The target was a DNA-binding transcriptional regulator from Flavobacteriaceae with an XRE-family helix-turn-helix domain. Its binding site spanned helices and adjoining loops.

The target sequence, possibly one domain of the protein: MFFVDFCSMSRTRKNPIPEIVVLFGKRIKELRLERKMSQMDVGAALGIDRENIRKYEKGLQEPKLSTIIKFAELFEVDFEKLVSNS

The starting binder, an antibody Fv: VH: QVQLVQSGAEVKKPGASVKVSCRASGYNFDTSPISWVRQAPGQGLEWMGWIMPGEGVTDYSQKLQGRVTMTTDTSTNTVYMELRTLQSDDTAVYYCARLGGNSRYGNNDRGLSVWGQGTTVTVSS VL: DVVMTQSPLSLPVTLGQPASISCRSSQSLVYSRGYSYLNWFQQGPGQSPRRLIYKASNRASGVPDRFSGSGSGTDFTLKISRVEAEDVGVYYCMQDLLTRDTFGGGTKVEIK

Computed backbone of the complex, before any changes:
């Protein structure tokens, strides 16, 4: 009797990552580097683990609204700069 | 305590290169950029550039672009600054300095918080 | 590049009296809104520089409260409320607005 790994089969494909999540990640990385901050500096400033900062920058994790506001406040930019399509 | 310890003095001829080291201790090396600043005899401070350890991101002053290269060795917590095609007006004390506060884990303040002792580089024919 | 202009170039001072150093930038040092990205350093004779002030008005750890920074945008001032003998040396402003920093030309403070 074969045991099939149903968890492996159910994860064969992921939903496409939304473009806005990828753009958000690029924007916060650009802003971070303009200010010469490490991912750990940003994490310490926002109370967010460094690994999650890395995931946001790579577009691997969609931020909550409250998280986007924290980034906007840290980088001294309007919320719109982080979430607009252009 | 946070410390930056630089390599010893160097004497070079025009056209040569110099590579100055800056070893960091007392904080997480990956948390803060290291900047390099030089000071010619009797002159003011001149910013040269910075490097983000780990990621290797750099930016250099416009004046030195093309002649300077900064690198890191994270296994030894060391930053290197190499200046090529040396001329007599490159004679200076070269400083490394940590960006940010003097916290072990980094911080959110700005400026060059901790400075190395300086490395004298003399370029003479 | 952002040009930083300091004045005066030389500042003879009397012990116990106030002193003031000016720094002007060729463009605003406010990124979007909020802080001005202006630093002050002191370099004693034969010594490495040390940071006094960051973000225009924040005193670095261990810096005596007789040092204060003020100003925003393009015009900045470092004040020493009561000069002491150990305050001699050269003072530099530095902008760190974006990725390329620039120093002012320096102000030499010496006791008359």
């Amino acid at each position: 009797m074969f045991f099939v790994d149903f968890c492996s089969m159910s994860r064969t494909r992921k939903n496409p990552i939304p473009e806005i999540v990828v753009l958000f990640g690029k924007r916060i990385k650009e802003l971070r580097l303009e200010r010469k901050m490490s991912q750990m500096d940003v994490g310490a400033a926002l109370g967010i683990d460094r690994e999650n900062i890395r995931k946001y920058e790579k577009g691997l994790q969609e931020p909550k609204l409250s998280t986007i506001i924290k980034f906007a406040e840290l980088f001294e930019v309007d919320f719109e700069k982080l979430v607009s399509n252009s | 305590q946070v410390q930056l310890v630089q390599s010893g003095a160097e004497v070079k001829k025009p056209g040569a290169s110099v590579k100055v080291s800056c070893r960091a201790s007392g904080y997480n090396f990956d948390t803060s950029p290291i900047s390099w600043v030089r000071q010619a005899p009797g002159q003011g401070l001149e910013w040269m550039g910075w490097i983000m350890p780990g990621e290797g991101v750099t930016d250099y002053s416009q004046k030195l672009q093309g002649r300077v290269t900064m690198t890191t060795d994270t296994s030894t917590n060391t930053v290197y600054m190499e200046l090529r095609t040396l001329q007599s007006d490159d004679t200076a004390v070269y400083y490394c300095a940590r960006l940010g506060g003097n916290s072990r884990y980094g911080n959110n303040d700005r400026g060059l918080s901790v400075w190395g002792q300086g490395t004298t580089v003399t370029v003479s024919s | 590049d952002v040009v930083m202009t300091q004045s005066p170039l030389s500042l003879p001072v009397t012990l116990g009296q106030p002193a003031s150093i000016s720094c002007r930038s060729s463009q605003s040092l406010v990124y979007s809104r909020g802080y001005s990205y202006l630093n002050w350093f002191q370099q004693g004779p034969g010594q490495s520089p040390r940071r006094l002030i960051y973000k225009a008005s924040n005193r670095a750890s261990g810096v005596p409260d007789r040092f204060s920074g003020s100003g925003s945008g393009t015009d900045f001032t470092l004040k020493i409320s009561r000069v002491e003998a150990e305050d001699v040396g050269v003072y530099y402003c530095m902008q760190d607005l974006l990725t390329r920093d620039t120093f002012g030309g320096g102000t030499k403070v010496e006791i008359k």

Binder residues carry HC (heavy chain) or LC (light chain) and are numbered sequentially along each chain; unprefixed residues belong to the target. The site lay within two stretches, R32 to A45 and A72 to D78. All structures and binding changes here were computed, not observed. Each candidate was made from, and compared with, the best design so far, called the parent sequence.

With HC T31V, HC S103T and LC T99S, the first candidate was predicted to bind far better. HC V31 stayed against M40 but lost a backbone hydrogen bond to S38, while HC 103 had no steady contact either way. LC S99 kept its backbone bond to K36 and added a backbone-to-backbone bond with E34, and LC S32 gained one with E76. Closer backbone pairing may have helped, though no mutation was isolated. All three entered the parent sequence.

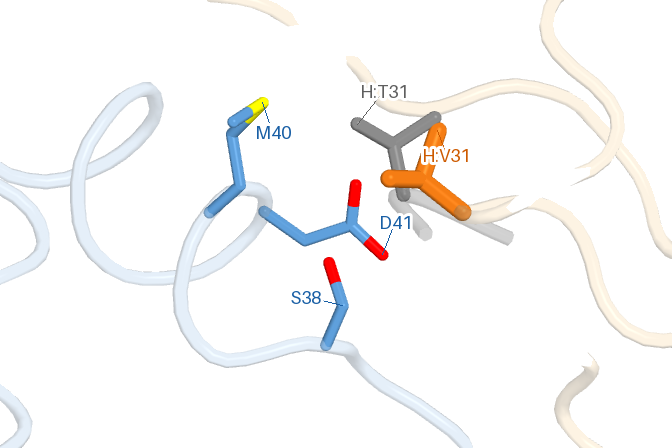
HC T31V near S38, M40 and D41, with the old side chain gray, the new one orange and target residues blue. These views use one predicted model apiece and draw its polar contacts as dashes; the text follows the consensus of the predictions, so the two can differ.

Next came HC W50D and LC R33N, and the computed outcome was a steep decline. In the parent sequence, HC W50 lay against K36, while LC R33 formed a salt bridge with D78 and hydrogen-bonded to the V77 backbone. The candidate could not be placed reliably, so losing that aromatic surface and charge was only a plausible explanation.

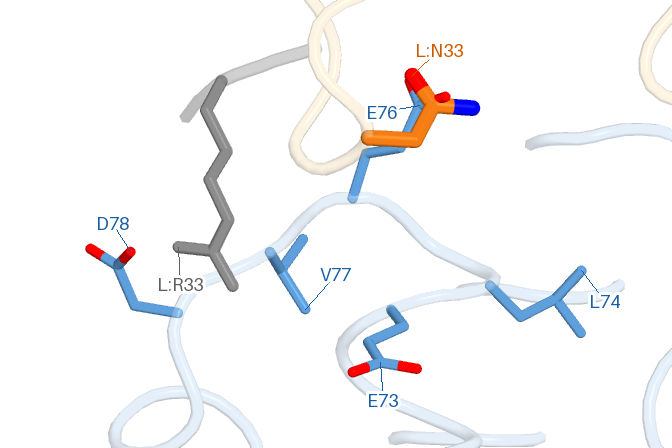
LC R33N, overlaid on the earlier pose, near E76, V77 and D78.

Through HC V57L, HC L99R, HC G106A and LC S99A, predicted affinity fell sharply. HC V57 had rested on L33, and HC L99 on K36. No dependable structure emerged, but an arginine beside the positive K36 could have been repelled.

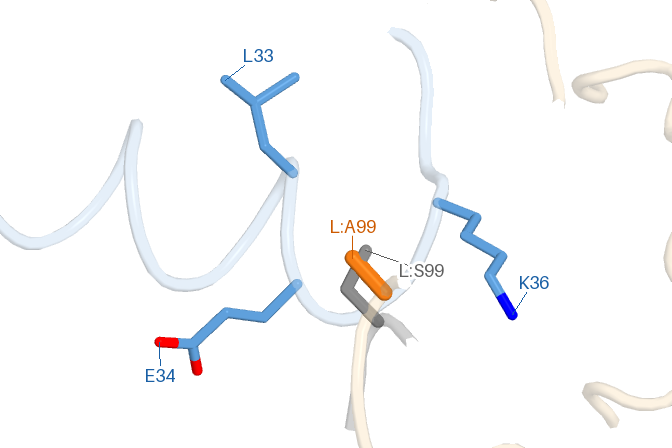
LC S99A beside L33, E34 and K36.

The candidate with HC P33I, LC Y35N and LC S99N was expected to bind worse. HC I33 still met K36, and LC N35 gained a hydrogen bond to E76. However, LC 99 lost its backbone bond to K36, and HC M52 lost contact with that lysine too, suggesting that a looser hold there outweighed the gain.

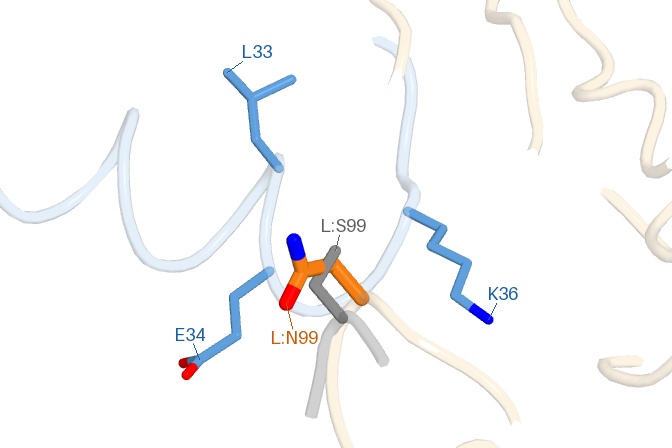
LC S99N near L33, E34 and K36.

HC E55W, HC N107Y, LC R33K and LC G34K were introduced, and the result was a large drop in modelled binding. Tryptophan could not replace the salt bridge from HC E55 to R32, and lysine at LC 33 kept the charge without arginine's broad hydrogen-bonding group. Either might have mattered, but the candidate's placement was uncertain.

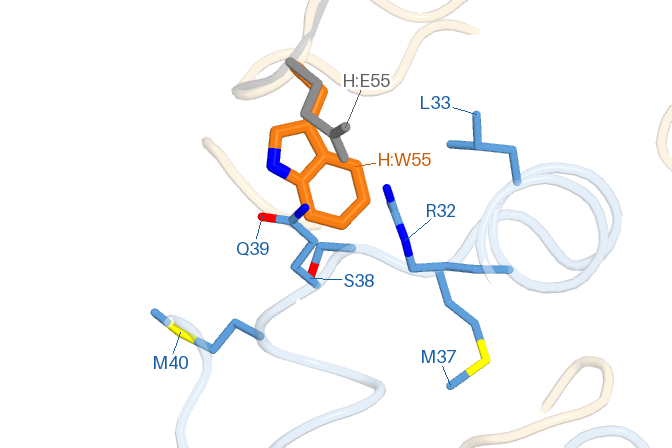
HC E55W, overlaid on the earlier pose, near R32, L33 and Q39.

With LC S32G and LC S99G, computed affinity fell steeply. LC S32 had hydrogen-bonded to the backbones of E76 and D78, whereas glycine only grazed E76. LC G99 kept the bond to K36 but not to E34. The binder shifted, and LC R33 lost V77 and D78. Glycine's flexibility may have loosened both loops.

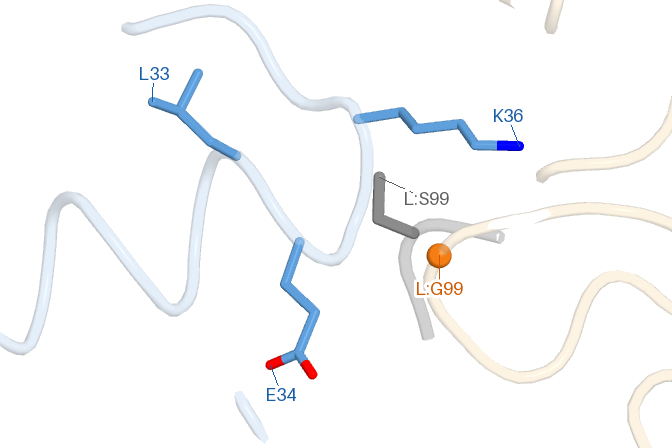
LC S99G alongside L33, E34 and K36.

A candidate carrying HC T103E, LC G34T and LC S99D was predicted to bind far worse. LC D99 retained the backbone bond with E34 but put an acid against that glutamate, and its bond to K36 disappeared. The binder moved, and LC R33 lost its bond to V77. Charge repulsion was one possible cause.

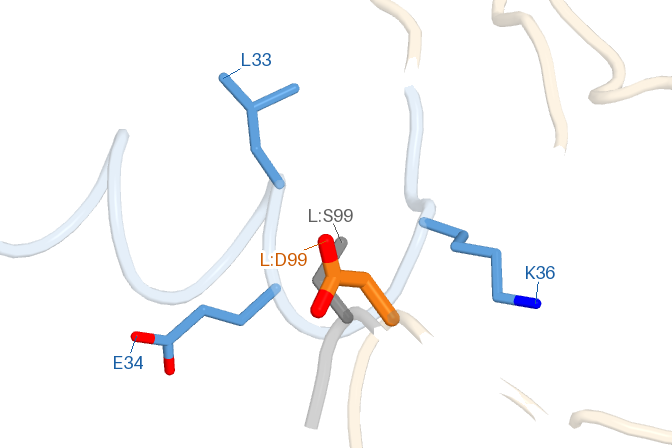
LC S99D beside L33, E34 and K36.

The mutations HC R104L, HC N107L and HC R110D brought a decline in predicted binding. HC L104 gained contact with R35, and HC L107 brushed D41. HC R110 had lain against R35 despite their like charges, yet aspartate made no steady contact there: opposite charges did not guarantee a salt bridge. Weaker contact with E76 by LC S32 and LC Y37 may have contributed.

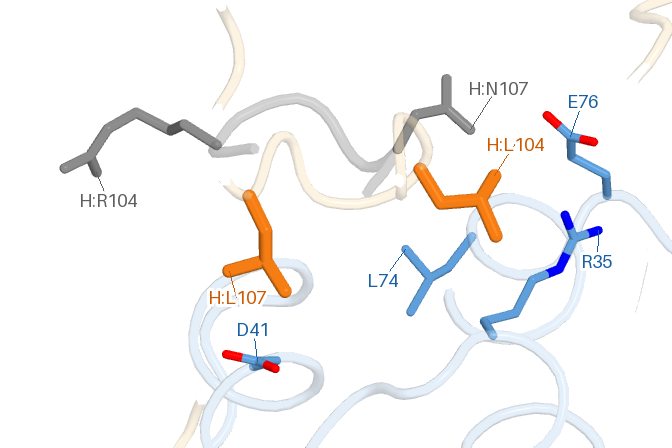
HC R104L and HC N107L near R35 and D41, with the old binder overlaid on the new pose.

Through HC G106I and LC S32K, modelled affinity fell. HC I106 had no steady contact, and LC K32 merely leaned on E76 where serine had made hydrogen bonds. LC Y37 lost E76 as well. A small hydrogen-bond donor seemed to suit LC 32 better than a long positive side chain, even beside an acid.

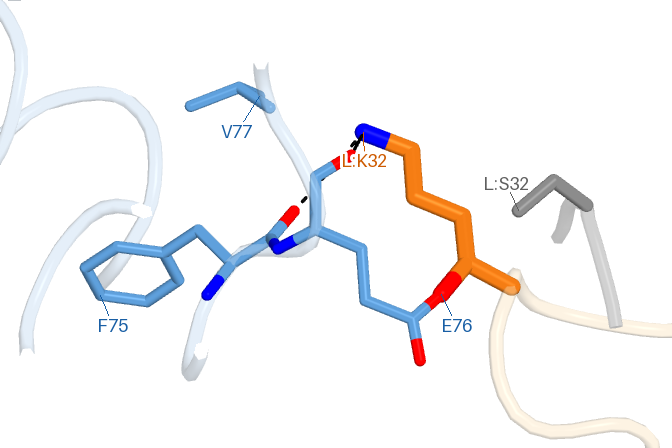
LC S32K near F75, E76 and V77, with the old binder overlaid on the new pose.

The LC Y31L and LC R33A candidate was expected to bind much worse. It lacked both the ring that had rested against R35 and E76 and the arginine that had held V77 and D78. Those losses probably mattered, although there was no trustworthy complex to inspect.

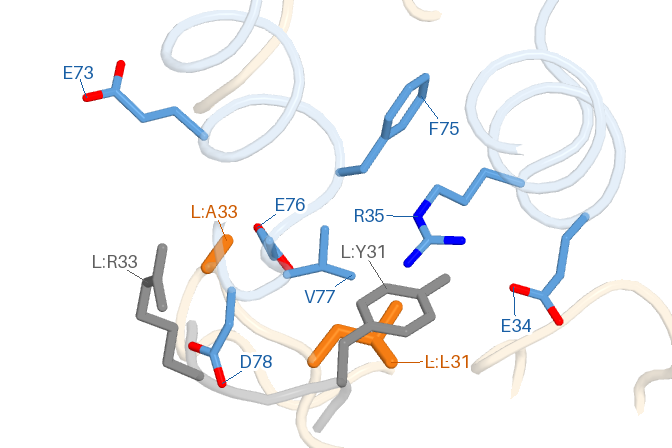
LC Y31L and LC R33A, overlaid on the earlier pose, near R35, E76, V77 and D78.

HC P33A, HC M52L, HC Y105G and LC Y35N were made together, and the computed outcome was an improvement. HC A33 and HC L52 eased away from K36, with the leucine still against M37 and S38, while HC V31 regained its backbone bond to S38. LC N35 hydrogen-bonded to E76, which tyrosine had only skimmed. That bond may have helped, but LC Y35N had also appeared in a losing candidate. All four mutations joined the parent sequence.

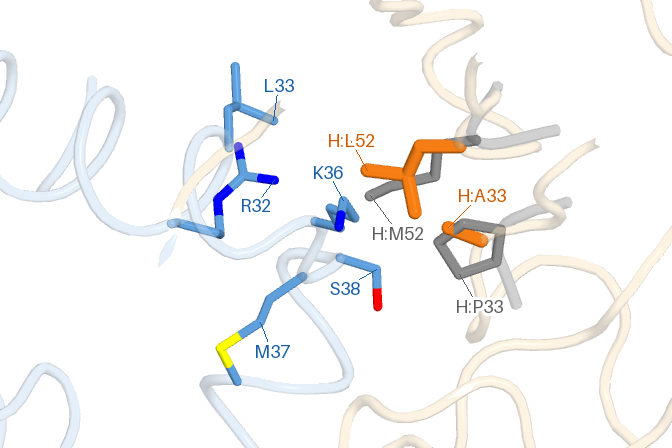
HC M52L and HC P33A near K36, M37 and S38.

With HC S32H and HC S113A, predicted affinity rose. Neither position held the target steadily before or after. Elsewhere, HC N102 gained a backbone hydrogen bond to D41, and HC N108 bonded to the L74 backbone, so the effect may have been indirect, through the shape of the third HC binding loop. Both mutations were carried forward.

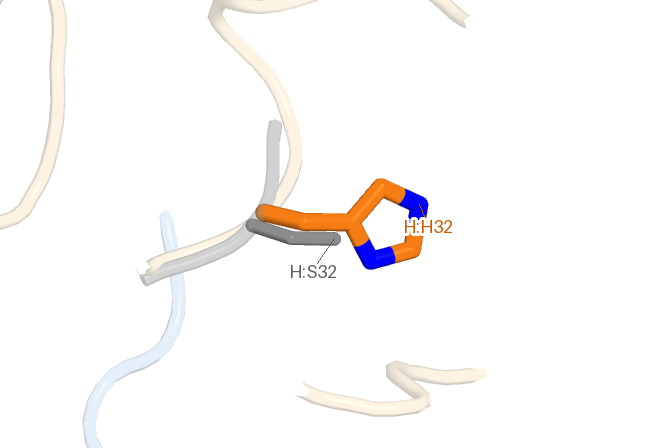
HC S32H, with no target residue close enough to be drawn.

The candidate with HC G101W, LC R33F and LC G34E was modelled as binding far worse. LC F33 lay against E76, V77 and D78 but lacked arginine's salt bridge and hydrogen bond. HC W101 reached M37, while HC N102 lost D41 and HC V57 lost L33. Added aromatic packing apparently could not repay these losses.

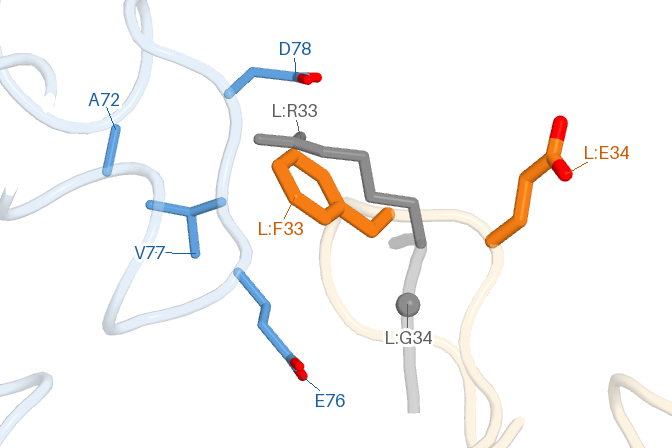
LC R33F and LC G34E near E76, V77 and D78.

HC N108P, LC R33N, LC L98P and LC S99N led to a large decline in expected binding. HC P108 touched M37 and L74 but could not donate the hydrogen bond to the L74 backbone. LC N33 bonded to E76 in place of V77 and D78. The other two positions added contacts with R35 and K36, which seemingly did not compensate.

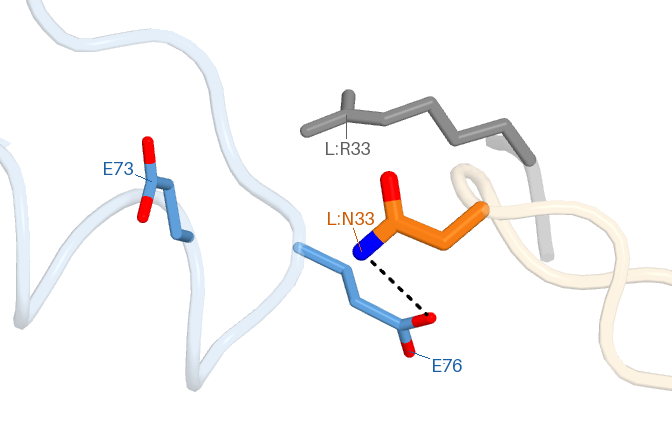
LC R33N near E73 and E76, with the old binder overlaid on the new pose.

Through HC T103E, HC G105T, LC Y31D and LC D96A, computed affinity dropped sharply. HC G105 had made a backbone-to-backbone bond with A45, which threonine only brushed. LC Y31 had hydrogen-bonded to R35 and rested on it; aspartate gave that up and sat near the like-charged E76, probably unfavorably. HC N102 also lost D41 and A45.

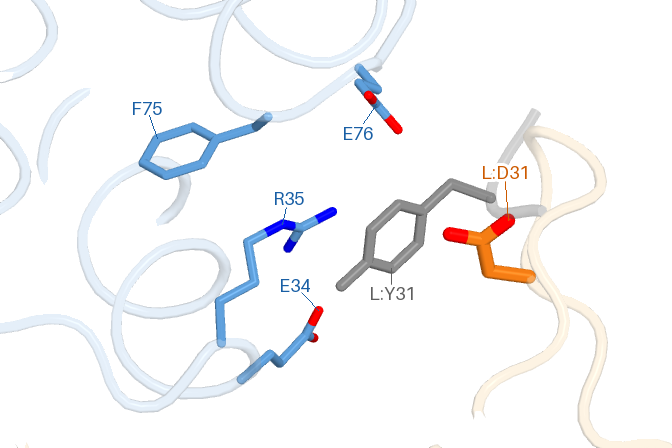
LC Y31D near E34, R35 and E76.

A candidate with HC L52F and LC Y37R was predicted to bind far worse. HC F52 added contact with K36, and LC R37 traded tyrosine's hydrogen bond and packing for a salt bridge with the same E76. These local changes did not readily explain the result. However, HC V31 and HC N102 lost their backbone bonds to S38 and D41, respectively, hinting at a disturbed fit.

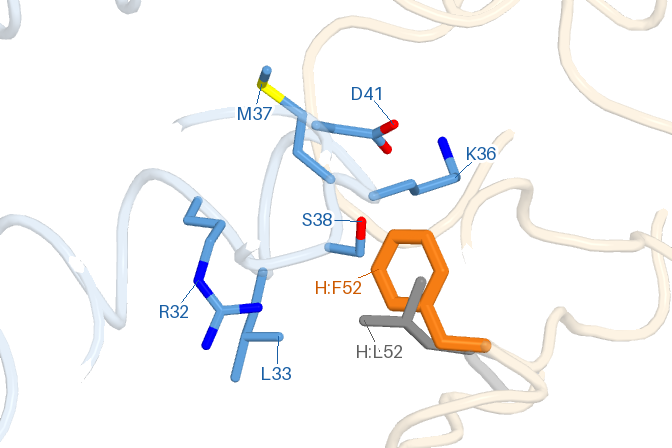
HC L52F beside K36, M37 and S38.

The best design overall combined HC T31V, HC S32H, HC P33A, HC M52L, HC S103T, HC Y105G, HC S113A, LC Y35N and LC T99S. It was predicted to bind far better than the starting antibody, with a confidently modelled interface.

Its sequence: VH: QVQLVQSGAEVKKPGASVKVSCRASGYNFDVHAISWVRQAPGQGLEWMGWILPGEGVTDYSQKLQGRVTMTTDTSTNTVYMELRTLQSDDTAVYYCARLGGNTRGGNNDRGLAVWGQGTTVTVSS VL: DVVMTQSPLSLPVTLGQPASISCRSSQSLVYSRGNSYLNWFQQGPGQSPRRLIYKASNRASGVPDRFSGSGSGTDFTLKISRVEAEDVGVYYCMQDLLSRDTFGGGTKVEIK

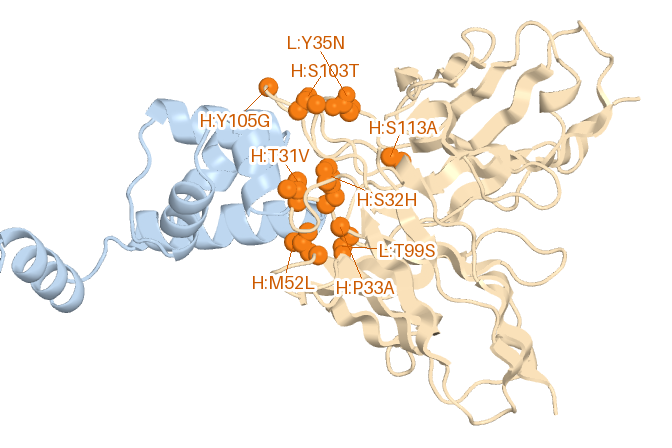
The final complex, with the target pale blue, the binder pale orange and side chains that differ from the start as orange spheres.

Around the target's acidic E76 to D78 loop, the predictions favored well-placed polar groups: arginine at LC 33 for V77 and D78, and serine at LC 32, asparagine at LC 35 and tyrosine at LC 37 for E76. Along the other stretch, they favored tyrosine at LC 31 against R35, serine at LC 99 beside E34, and acids at HC 55 and LC 101 for R32 and K36. Hydrophobic side chains supplied packing, with HC W50 and HC L99 on K36, HC V57 on L33, HC L52 on M37 and HC V31 on M40. HC N102, HC G105 and HC N108 added hydrogen bonds to D41, A45 and L74.

The predictions disfavored candidates that replaced LC R33, LC S32 or LC S99, put acids beside E34 or E76, or gained bulk at the expense of backbone hydrogen bonds. Because mutations always came in groups, each positional preference remained an inference.